The target is an iron-sulfur cluster assembly accessory protein from Gammaproteobacteria: MFQVTENAATQILKAAEQGEMTELALRLAPHCLADGSIEYNKMGFDKIMDDDVLIHTEGVDIVFKPVYKELLEGAIMDFVEIEEGNPSFIFINPNDPNYVPPKSNKSQTPPTDLSQTGV

The starting binder is an antibody Fv: VH: QVQLVQSGAEVKKPGSSVKVSCKASGYTFTDYGVSWVRQAPGQGLEYLGIIYPSDGYTNYNEKFKGRVTITADKSTSTAYMELSSLRSEDTAVYYCARTTLDMFKRPGSINVWGQGTMVTVSS VL: DVVMTQSPLSLPVTLGQPASISCRSSQSVRGTGSINFLYWFQQRPGQSPRRLIYKASKRDSGVPDRFSGSGSGTDFTLKISRVEAEDVGVYYCMQSLQYPVTFGQGTKLEIK

Backbone model:
């Protein structure tokens, strides 16, 4: 199941207020590149449509078309500071070939390659 | 109460520059953009550009061909617009305006306006 | 640039009667989904502009319900169901889908 952290949900709700989009859901439309990596640059606020997959989590509504369901399975959306003072959304996605799952006690943090763009 | 308070009226000669300030209060300055819009006497509204104080992103109307510079000071919650190489056609009321934040840096809606600053360019 | 064209440019109205202002854009201001990035502002004589309508049809806080917006894509209308004396001023439409943000020429509403 796709998940949103509390940090990401807080920022999504803040963005909705700042953009005057509080009646809308966050639409995800991840784009799988030729090398198998995933871009998330087509997300944005939108109306809920009859054929959407709808997930209500952490007080936010997330929508996407069924074609993206497998691609988003097990992914986690978070909002973190990668650089001081510059927080950003990231996606931790086991379906992304840049994701390195923990195999030993070396790391509990998957690698994060994040591209943020608007819809 | 959200307020944008602008600096006072200015009289300038052609070829000089003007810098107008816009002090924001009643909201978190870095949560919104600040746009600049002007209105020549008896005329309509014309967009100059925007700044997002949070990261310093700017976008300028190409009509002004690099004559406009928009800046922000987060520590004083103040935005600035500087227009150089002034001409008589630049005589106008200049407004700052709080602008909704777009996650993807598209233009946002203007939802609060400053009181305006009259800039008169005459020889 | 997206050109915004208002009509009429001058609108004399009898007090208590309806008023209607048209705004047409040179290209669609409808973004992803069904959101129209179209806004209406009122500028009373001697004052700064004030937002009336956002996203084509939503009334801003404190705006009387006699104001309504409608339309989609390239064709938009602001209506005042019963004009009052305080409605005198210039009305502007604005698009914010693309840079630069552009405004209509303005419609001057007067009581005749």
């Amino acid at each position: 199941m796709f998940q949103v952290t509390e940090n990401a949900a807080t920022q999504i709700l803040k963005a909705a207020e700042q953009g005057e989009m509080t009646e809308l859901a966050l639409r995800l439309a991840p784009h799988c590149l030729a090398d198998g990596s995933i871009e998330y640059n087509k997300m944005g606020f939108d109306k809920i449509m009859d054929d959407d997959v709808l997930i209500h989590t952490e007080g936010v509504d997330i929508v996407f078309k069924p074609v993206y369901k497998e691609l988003l399975e097990g992914a986690i959306m978070d909002f973190v500071e990668i650089e001081e003072g510059n927080p950003s959304f990231i996606f931790i996605n086991p379906n992304d070939p840049n994701y390195v799952p923990p195999k030993s006690n070396k790391s509990q943090t998957p690698p994060t390659d994040l591209s943020q763009t608007g819809v | 109460q959200v307020q944008l308070v602008q600096s006072g009226a200015e009289v300038k000669k052609p070829g000089s520059s003007v810098k107008v300030s816009c002090k924001a209060s009643g909201y978190t300055f870095t949560d919104y953009g600040v746009s600049w819009v002007r209105q020549a006497p008896g005329q309509g509204l014309e967009y100059l550009g925007i700044i997002y104080p949070s990261d310093g992103y700017t976008n300028y109307n190409e009509k002004f061909k690099g004559r406009v510079t928009i800046t922000a000071d987060k520590s004083t919650s103040t935005a600035y617009m500087e227009l150089s190489s002034l001409r008589s056609e630049d005589t106008a009321v200049y407004y700052c305006a709080r602008t909704t934040l777009d996650m993807f840096k598209r233009p946002g809606s203007i939802n609060v306006w400053g009181q305006g600053t009259m800039v008169t360019v005459s020889s | 640039d997206v050109v915004m064209t208002q009509s009429p440019l001058s609108l004399p109205v009898t007090l208590g009667q309806p008023a209607s202002i048209s705004c047409r854009s040179s290209q669609s201001v409808r973004g992803t989904g069904s959101i129209n990035f179209l806004y209406w502002f009122q500028q009373r004589p001697g004052q700064s502009p004030r937002r009336l309508i956002y996203k084509a049809s939503k009334r801003d806080s404190g705006v009387p319900d006699r104001f309504s917006g409608s339309g989609s894509g390239t064709d938009f209308t602001l209506k005042i169901s019963r004009v009052e004396a305080e409605d005198v001023g210039v009305y502007y439409c604005m698009q914010s889908l693309q840079y630069p943000v552009t405004f209509g020429q303005g419609t001057k509403l007067e009581i005749k």

The site spans a helix carrying Gln18, the following loop with Glu20, Met21 and Glu23, and a stretch around Met43 and Phe45. Binder residues carry H: or L: for the heavy or light chain, each numbered sequentially, and target residues have no prefix. All structures, and every gain or loss in binding, are computed rather than measured. Each candidate is compared with the parent sequence, the best design so far.

## Candidate 1

Taken together, H:p.Thr100Gln/H:p.Arg106Lys/H:p.Ser109Met are predicted to disfavor binding. In the parent, H:Thr100 rests against Glu20, H:Ser109 grazes it, and H:Arg106 has no stable partner. This CDR-H3 variant cannot be placed reliably, so the cause stays open.

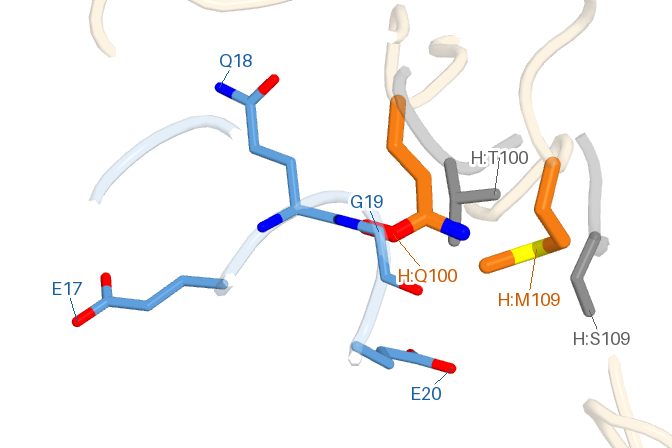
H:p.Thr100Gln/H:p.Ser109Met near Gln18 and Glu20, with old side chains gray, new ones orange and target residues blue. Dashes in these pictures mark polar contacts in a single prediction; the discussion ignores those that don't recur across predictions.

## Candidate 2

When you put L:p.Thr32Asn into the binder, predicted affinity holds. The CDR-L1 threonine has no lasting contact, while asparagine hydrogen-bonds to the Phe45 backbone in a shifted pose. The bond brings no evident benefit, and the parent stays.

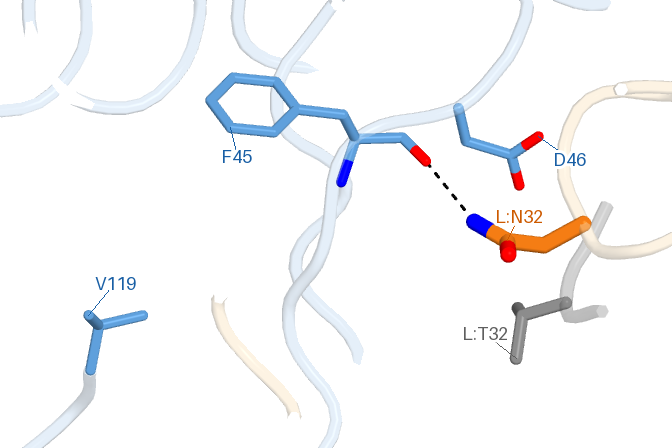
L:p.Thr32Asn beside Phe45 and Asp46.

## Candidate 3

The status of H:p.Thr100Asn/L:p.Ser34Lys/L:p.Phe37Val is sharply diminished predicted affinity. The parent sets H:Thr100 against Glu20, L:Phe37 against Met21 and L:Ser34 near Asp46 and Lys47. Without a trustworthy new pose, the loss has no structural explanation.

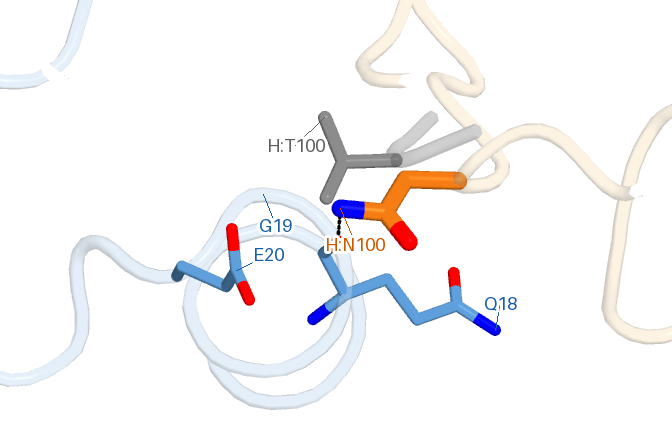
H:p.Thr100Asn with Gln18, Gly19 and Glu20.

## Candidate 4

L:p.Ile35Val/L:p.Lys58Phe registers essentially no change in computed binding. Valine, like isoleucine, only skims Met21, Leu24 and Phe45. Phenylalanine replaces the Glu23 salt bridge with packing, while L:Tyr54 gains a possibly compensating hydrogen bond to Glu23. Neither mutation is kept.

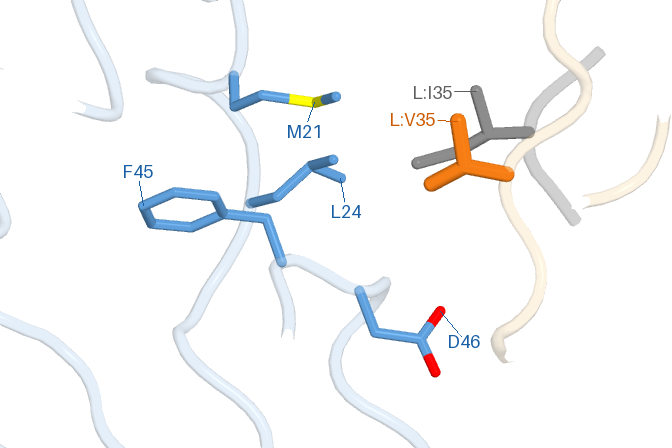
L:p.Ile35Val among Met21, Leu24, Phe45 and Asp46.

## Candidate 5

After H:p.Leu101Thr/L:p.Gly33His, the binder is predicted to hold the target more tightly than the parent sequence does. H:Thr101 gives up leucine's packing against Gln18 but preserves the bond between their backbones. Where glycine only brushes Asp46, L:His33 lies against Gly44 and Asp46 and hydrogen-bonds to the Lys42 backbone. The pose moves, and the two contributions cannot be separated here. Both mutations carry forward.

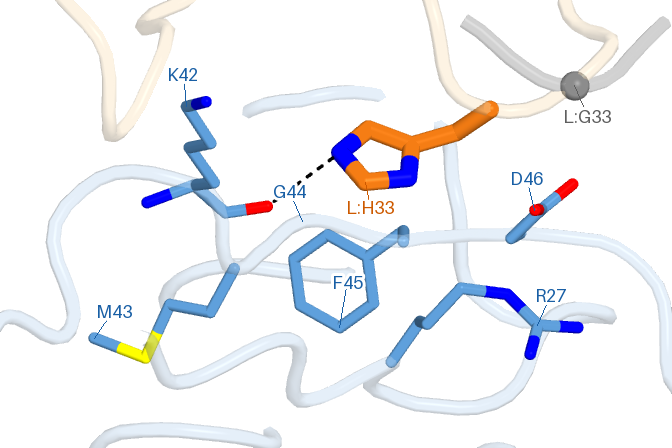
L:p.Gly33His with Arg27 and the stretch from Lys42 to Asp46.

## Candidate 6

As a set, H:p.Thr101Asp/L:p.Thr32Asn/L:p.Phe37Leu appears to favor binding in the model. H:Asp101 adds a second hydrogen bond to Gln18, while L:Asn32 and L:Leu37 only graze Lys42 and Met21, respectively. As the pose adjusts, H:Asp102 meets Phe45 and H:Met103 trades Phe45 for Gln11. No single mutation can take the credit, and all three enter the parent sequence.

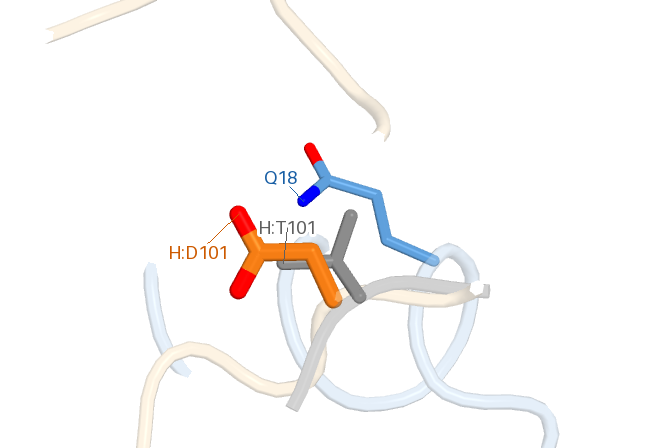
H:p.Thr101Asp beside Gln18.

## Candidate 7

When you introduce H:p.Asp101Asn/H:p.Asp102Trp, predicted affinity falls steeply. H:Asn101 loses both hydrogen bonds to Gln18, and H:Trp102 finds nothing to replace aspartate's contact with Phe45. H:Phe104 also leaves Leu26 and Gly44. The bulky indole may distort CDR-H3, though it is not tested alone.

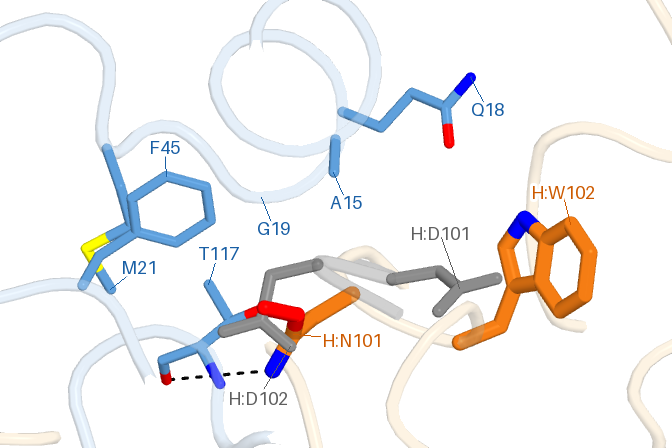
H:p.Asp101Asn/H:p.Asp102Trp with Gln18, Gly19 and Phe45.

## Candidate 8

For H:p.Met103Leu/L:p.Asn32Ile/L:p.His33Gly, computed affinity is greatly diminished versus the parent. Flexible H:Met103 reaches Gln11, Ala15 and Phe79, whereas branched leucine reaches only Ala15. L:Gly33 forfeits the ring's packing against Gly44 and Asp46. L:Ile32 gains contacts with Arg27, Met43 and Gly44, apparently too little to compensate.

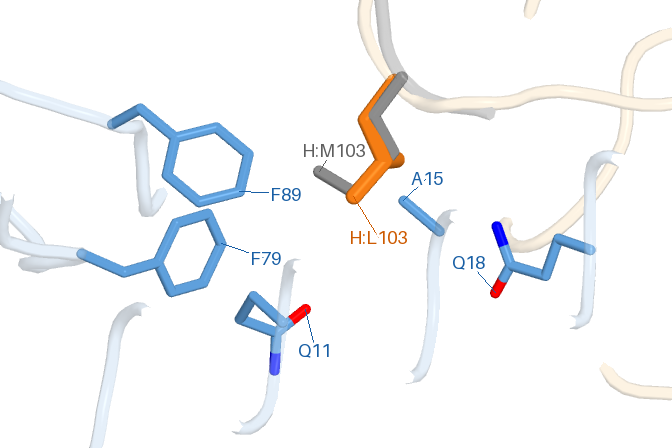
H:p.Met103Leu among Gln11, Ala15, Phe79 and Phe89.

## Candidate 9

H:p.Asp101Ala ranks as a predicted improvement on the parent sequence. Alanine drops the extra bond to Gln18 but keeps the one between backbones. The pose shifts, returning H:Met103 to Phe45 and bringing H:Phe104 against Asn41. Shedding a carboxylate, which is costly to desolvate, may help near this acidic loop. The mutation is adopted.

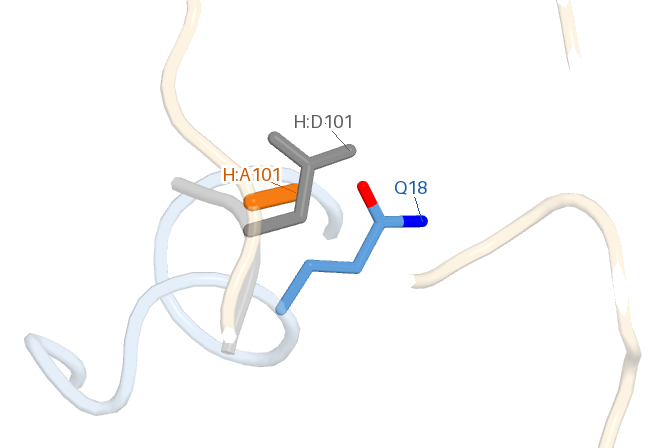
H:p.Asp101Ala beside Gln18.

## Candidate 10

After L:p.His33Gly, the modelled binder holds on far more loosely than the parent does. Glycine makes a backbone hydrogen bond to Asp46 but loses histidine's packing against Arg27 and Asp46 and its bond to Lys42. In the altered pose, bonds from L:Ser34 to Asp46 and H:Arg106 to Met43 also vanish. This isolated change suggests that histidine braces the surrounding interface.

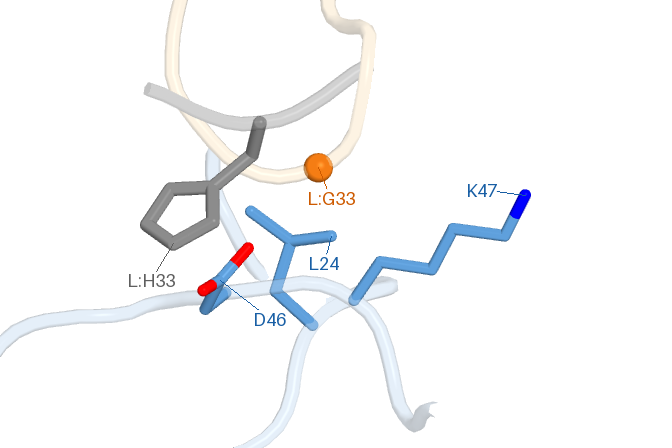
L:p.His33Gly near Leu24, Asp46 and Lys47, with the old binder laid onto the new pose.

## Candidate 11

Taken together, H:p.Asn111Lys/L:p.His33Glu/L:p.Lys55His are predicted to disfavor binding strongly. H:Lys111 loses asparagine's hydrogen bond to Glu20. L:His55 still touches Met21 but lacks lysine's Glu23 salt bridge and bond to the Glu20 backbone. L:Glu33 gives up Arg27 and Lys42 and places an acid against Asp46. Any of these could contribute.

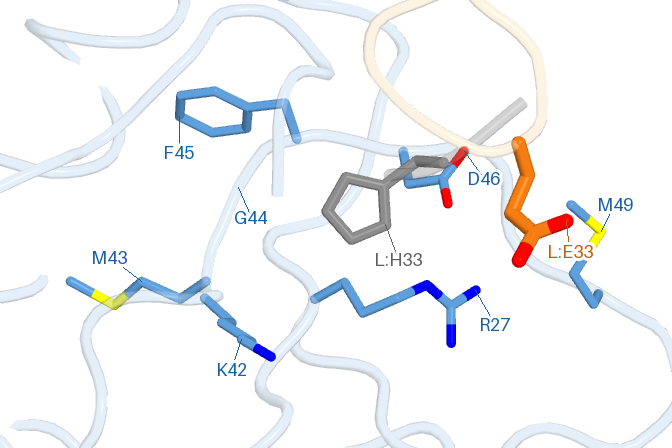
L:p.His33Glu with Arg27, Lys42 and Asp46.

## Candidate 12

When you put H:p.Arg106Trp into the binder, expected affinity drops sharply. The parent's arginine hydrogen-bonds to the Met43 backbone, while tryptophan makes no persistent contact and the pose moves. A rigid ring probably cannot reproduce the reach of arginine's long, flexible hydrogen-bond donor.

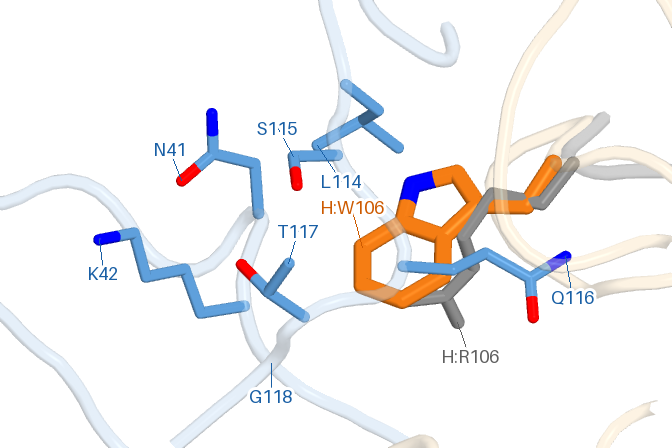
H:p.Arg106Trp with Asn41, Lys42 and the stretch from Leu114 to Gly118.

## Candidate 13

The status of H:p.Asp31Asn/H:p.Thr100Ala/H:p.Phe104Tyr is much lower predicted affinity. H:Asn31 preserves the Gln18 contacts, and H:Ala100 keeps Gly19 but loses Glu20. H:Tyr104 retains the ring's packing, adds a bond to the Tyr40 backbone and touches Thr112 and Leu114. Losing Glu20 may matter, but the contacts do not readily explain so large a drop.

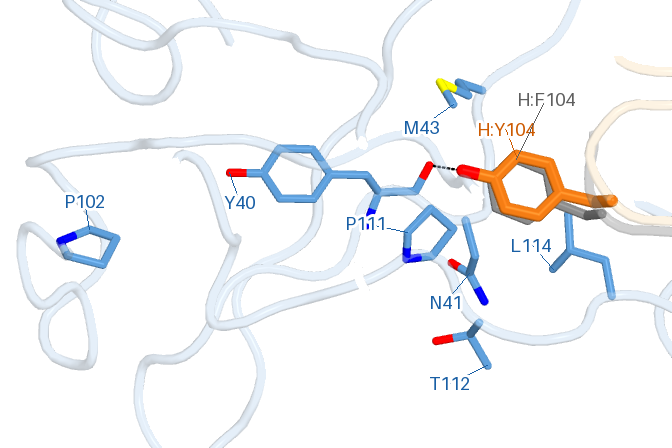
H:p.Phe104Tyr among Tyr40, Asn41, Met43, Thr112 and Leu114.

## Candidate 14

H:p.Ala101His registers about the same computed binding as the parent sequence. Histidine keeps the backbone bond to Gln18 and adds packing there, which suggests that side-chain contact offers little at this position. Alanine stays.

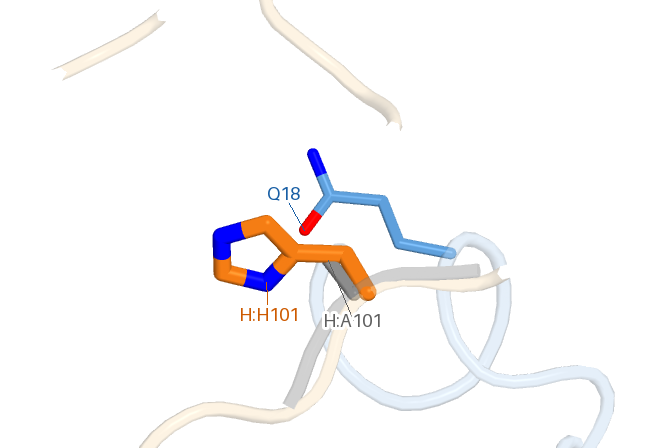
H:p.Ala101His beside Gln18.

## Candidate 15

After H:p.Arg106Asp, the binder's predicted hold is far looser than the parent's. The bond to the Met43 backbone disappears, and H:Phe104 parts from Asn41. Aspartate is short, reverses the charge and has no side-chain donor, so like tryptophan it seems unable to do arginine's job.

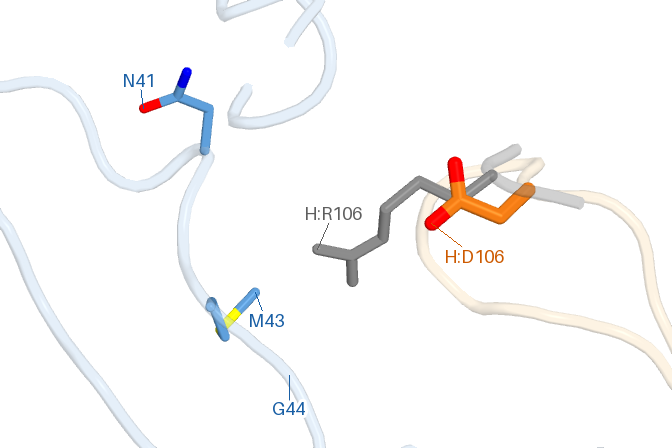
H:p.Arg106Asp with Asn41, Met43 and Gly44.

## Candidate 16

Taken on its own, L:p.Lys58Ile appears binding-neutral in the model. The Glu23 salt bridge gives way to a glancing contact. Together with candidate 4, this implies that the bridge is dispensable, perhaps because L:Lys55 also pairs with Glu23. The parent is retained.

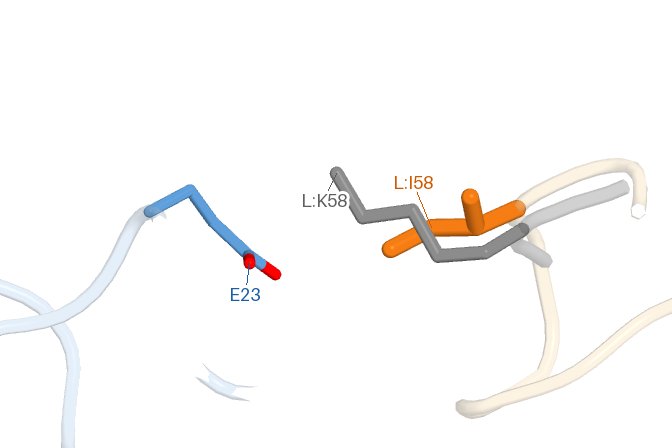
L:p.Lys58Ile beside Glu23.

## Candidate 17

When you introduce H:p.Asp31Thr/H:p.Phe104Tyr/H:p.Arg106Val, predicted affinity falls a long way. The original residues engage Gln18, Asn41 and Met43, and no dependable pose emerges for their replacements. Valine cannot supply arginine's hydrogen bond, but its share of the loss is unknown.

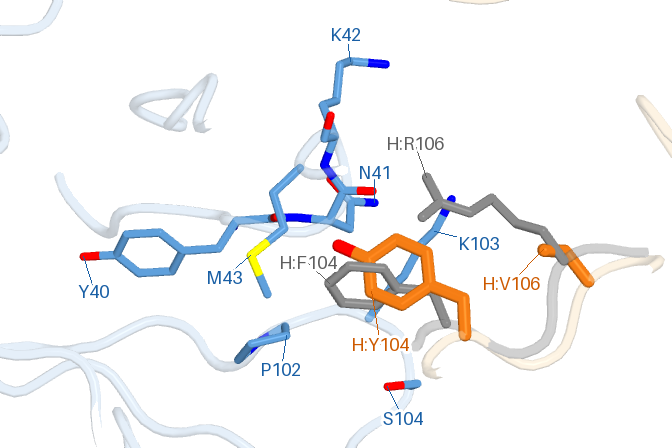
H:p.Phe104Tyr/H:p.Arg106Val near Tyr40 to Met43, with the variant laid onto the earlier design's pose.

## The resulting design

The best design is candidate 9: VH: QVQLVQSGAEVKKPGSSVKVSCKASGYTFTDYGVSWVRQAPGQGLEYLGIIYPSDGYTNYNEKFKGRVTITADKSTSTAYMELSSLRSEDTAVYYCARTTADMFKRPGSINVWGQGTMVTVSS VL: DVVMTQSPLSLPVTLGQPASISCRSSQSVRGNHSINLLYWFQQRPGQSPRRLIYKASKRDSGVPDRFSGSGSGTDFTLKISRVEAEDVGVYYCMQSLQYPVTFGQGTKLEIK

It carries H:p.Leu101Ala/L:p.Thr32Asn/L:p.Gly33His/L:p.Phe37Leu and is predicted to bind far better than the start, with moderate confidence in the modelled interface.

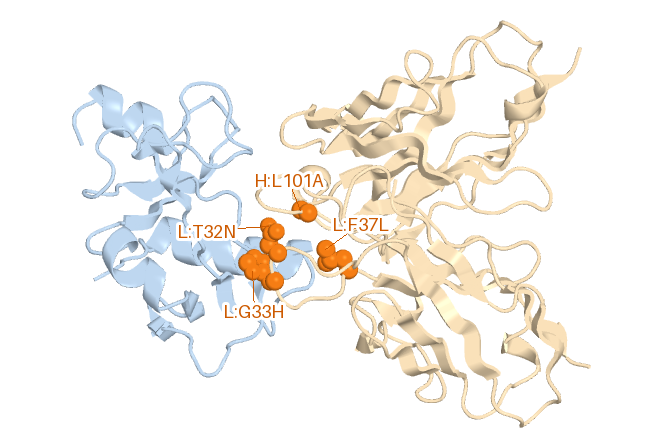
The whole final complex, with the target pale blue, the binder pale orange and side chains that differ from the start as orange spheres.

The predictions most clearly favor histidine at L:33 and arginine at H:106, which hydrogen-bond to the target backbone at Lys42 and Met43, with the histidine ring also lying against Arg27 and Asp46. Every single replacement tried at either position is very costly. At H:101 they favor an intact backbone bond to Gln18, with alanine preferred over aspartate and histidine about as good as alanine.

With less certainty, since the evidence comes from combined mutations, they favor flexible, hydrophobic H:Met103 against Ala15, Leu26, Phe45 and Phe89, and aromatic H:Phe104 against Asn41 and Met43. The acidic loop appears to suit small, polar H:Thr100 and H:Asn111 at Glu20, and positively charged L:Lys55 at Glu23. The salt bridge from L:Arg51 to Glu20 is untested, while L:58 tolerates hydrophobic replacements.

The models argue against removing the ring at L:33, putting an aromatic or acidic residue at H:106, and possibly adding bulk at H:102. They favor preserving the hydrogen bonds to the target backbone over simply adding contacts.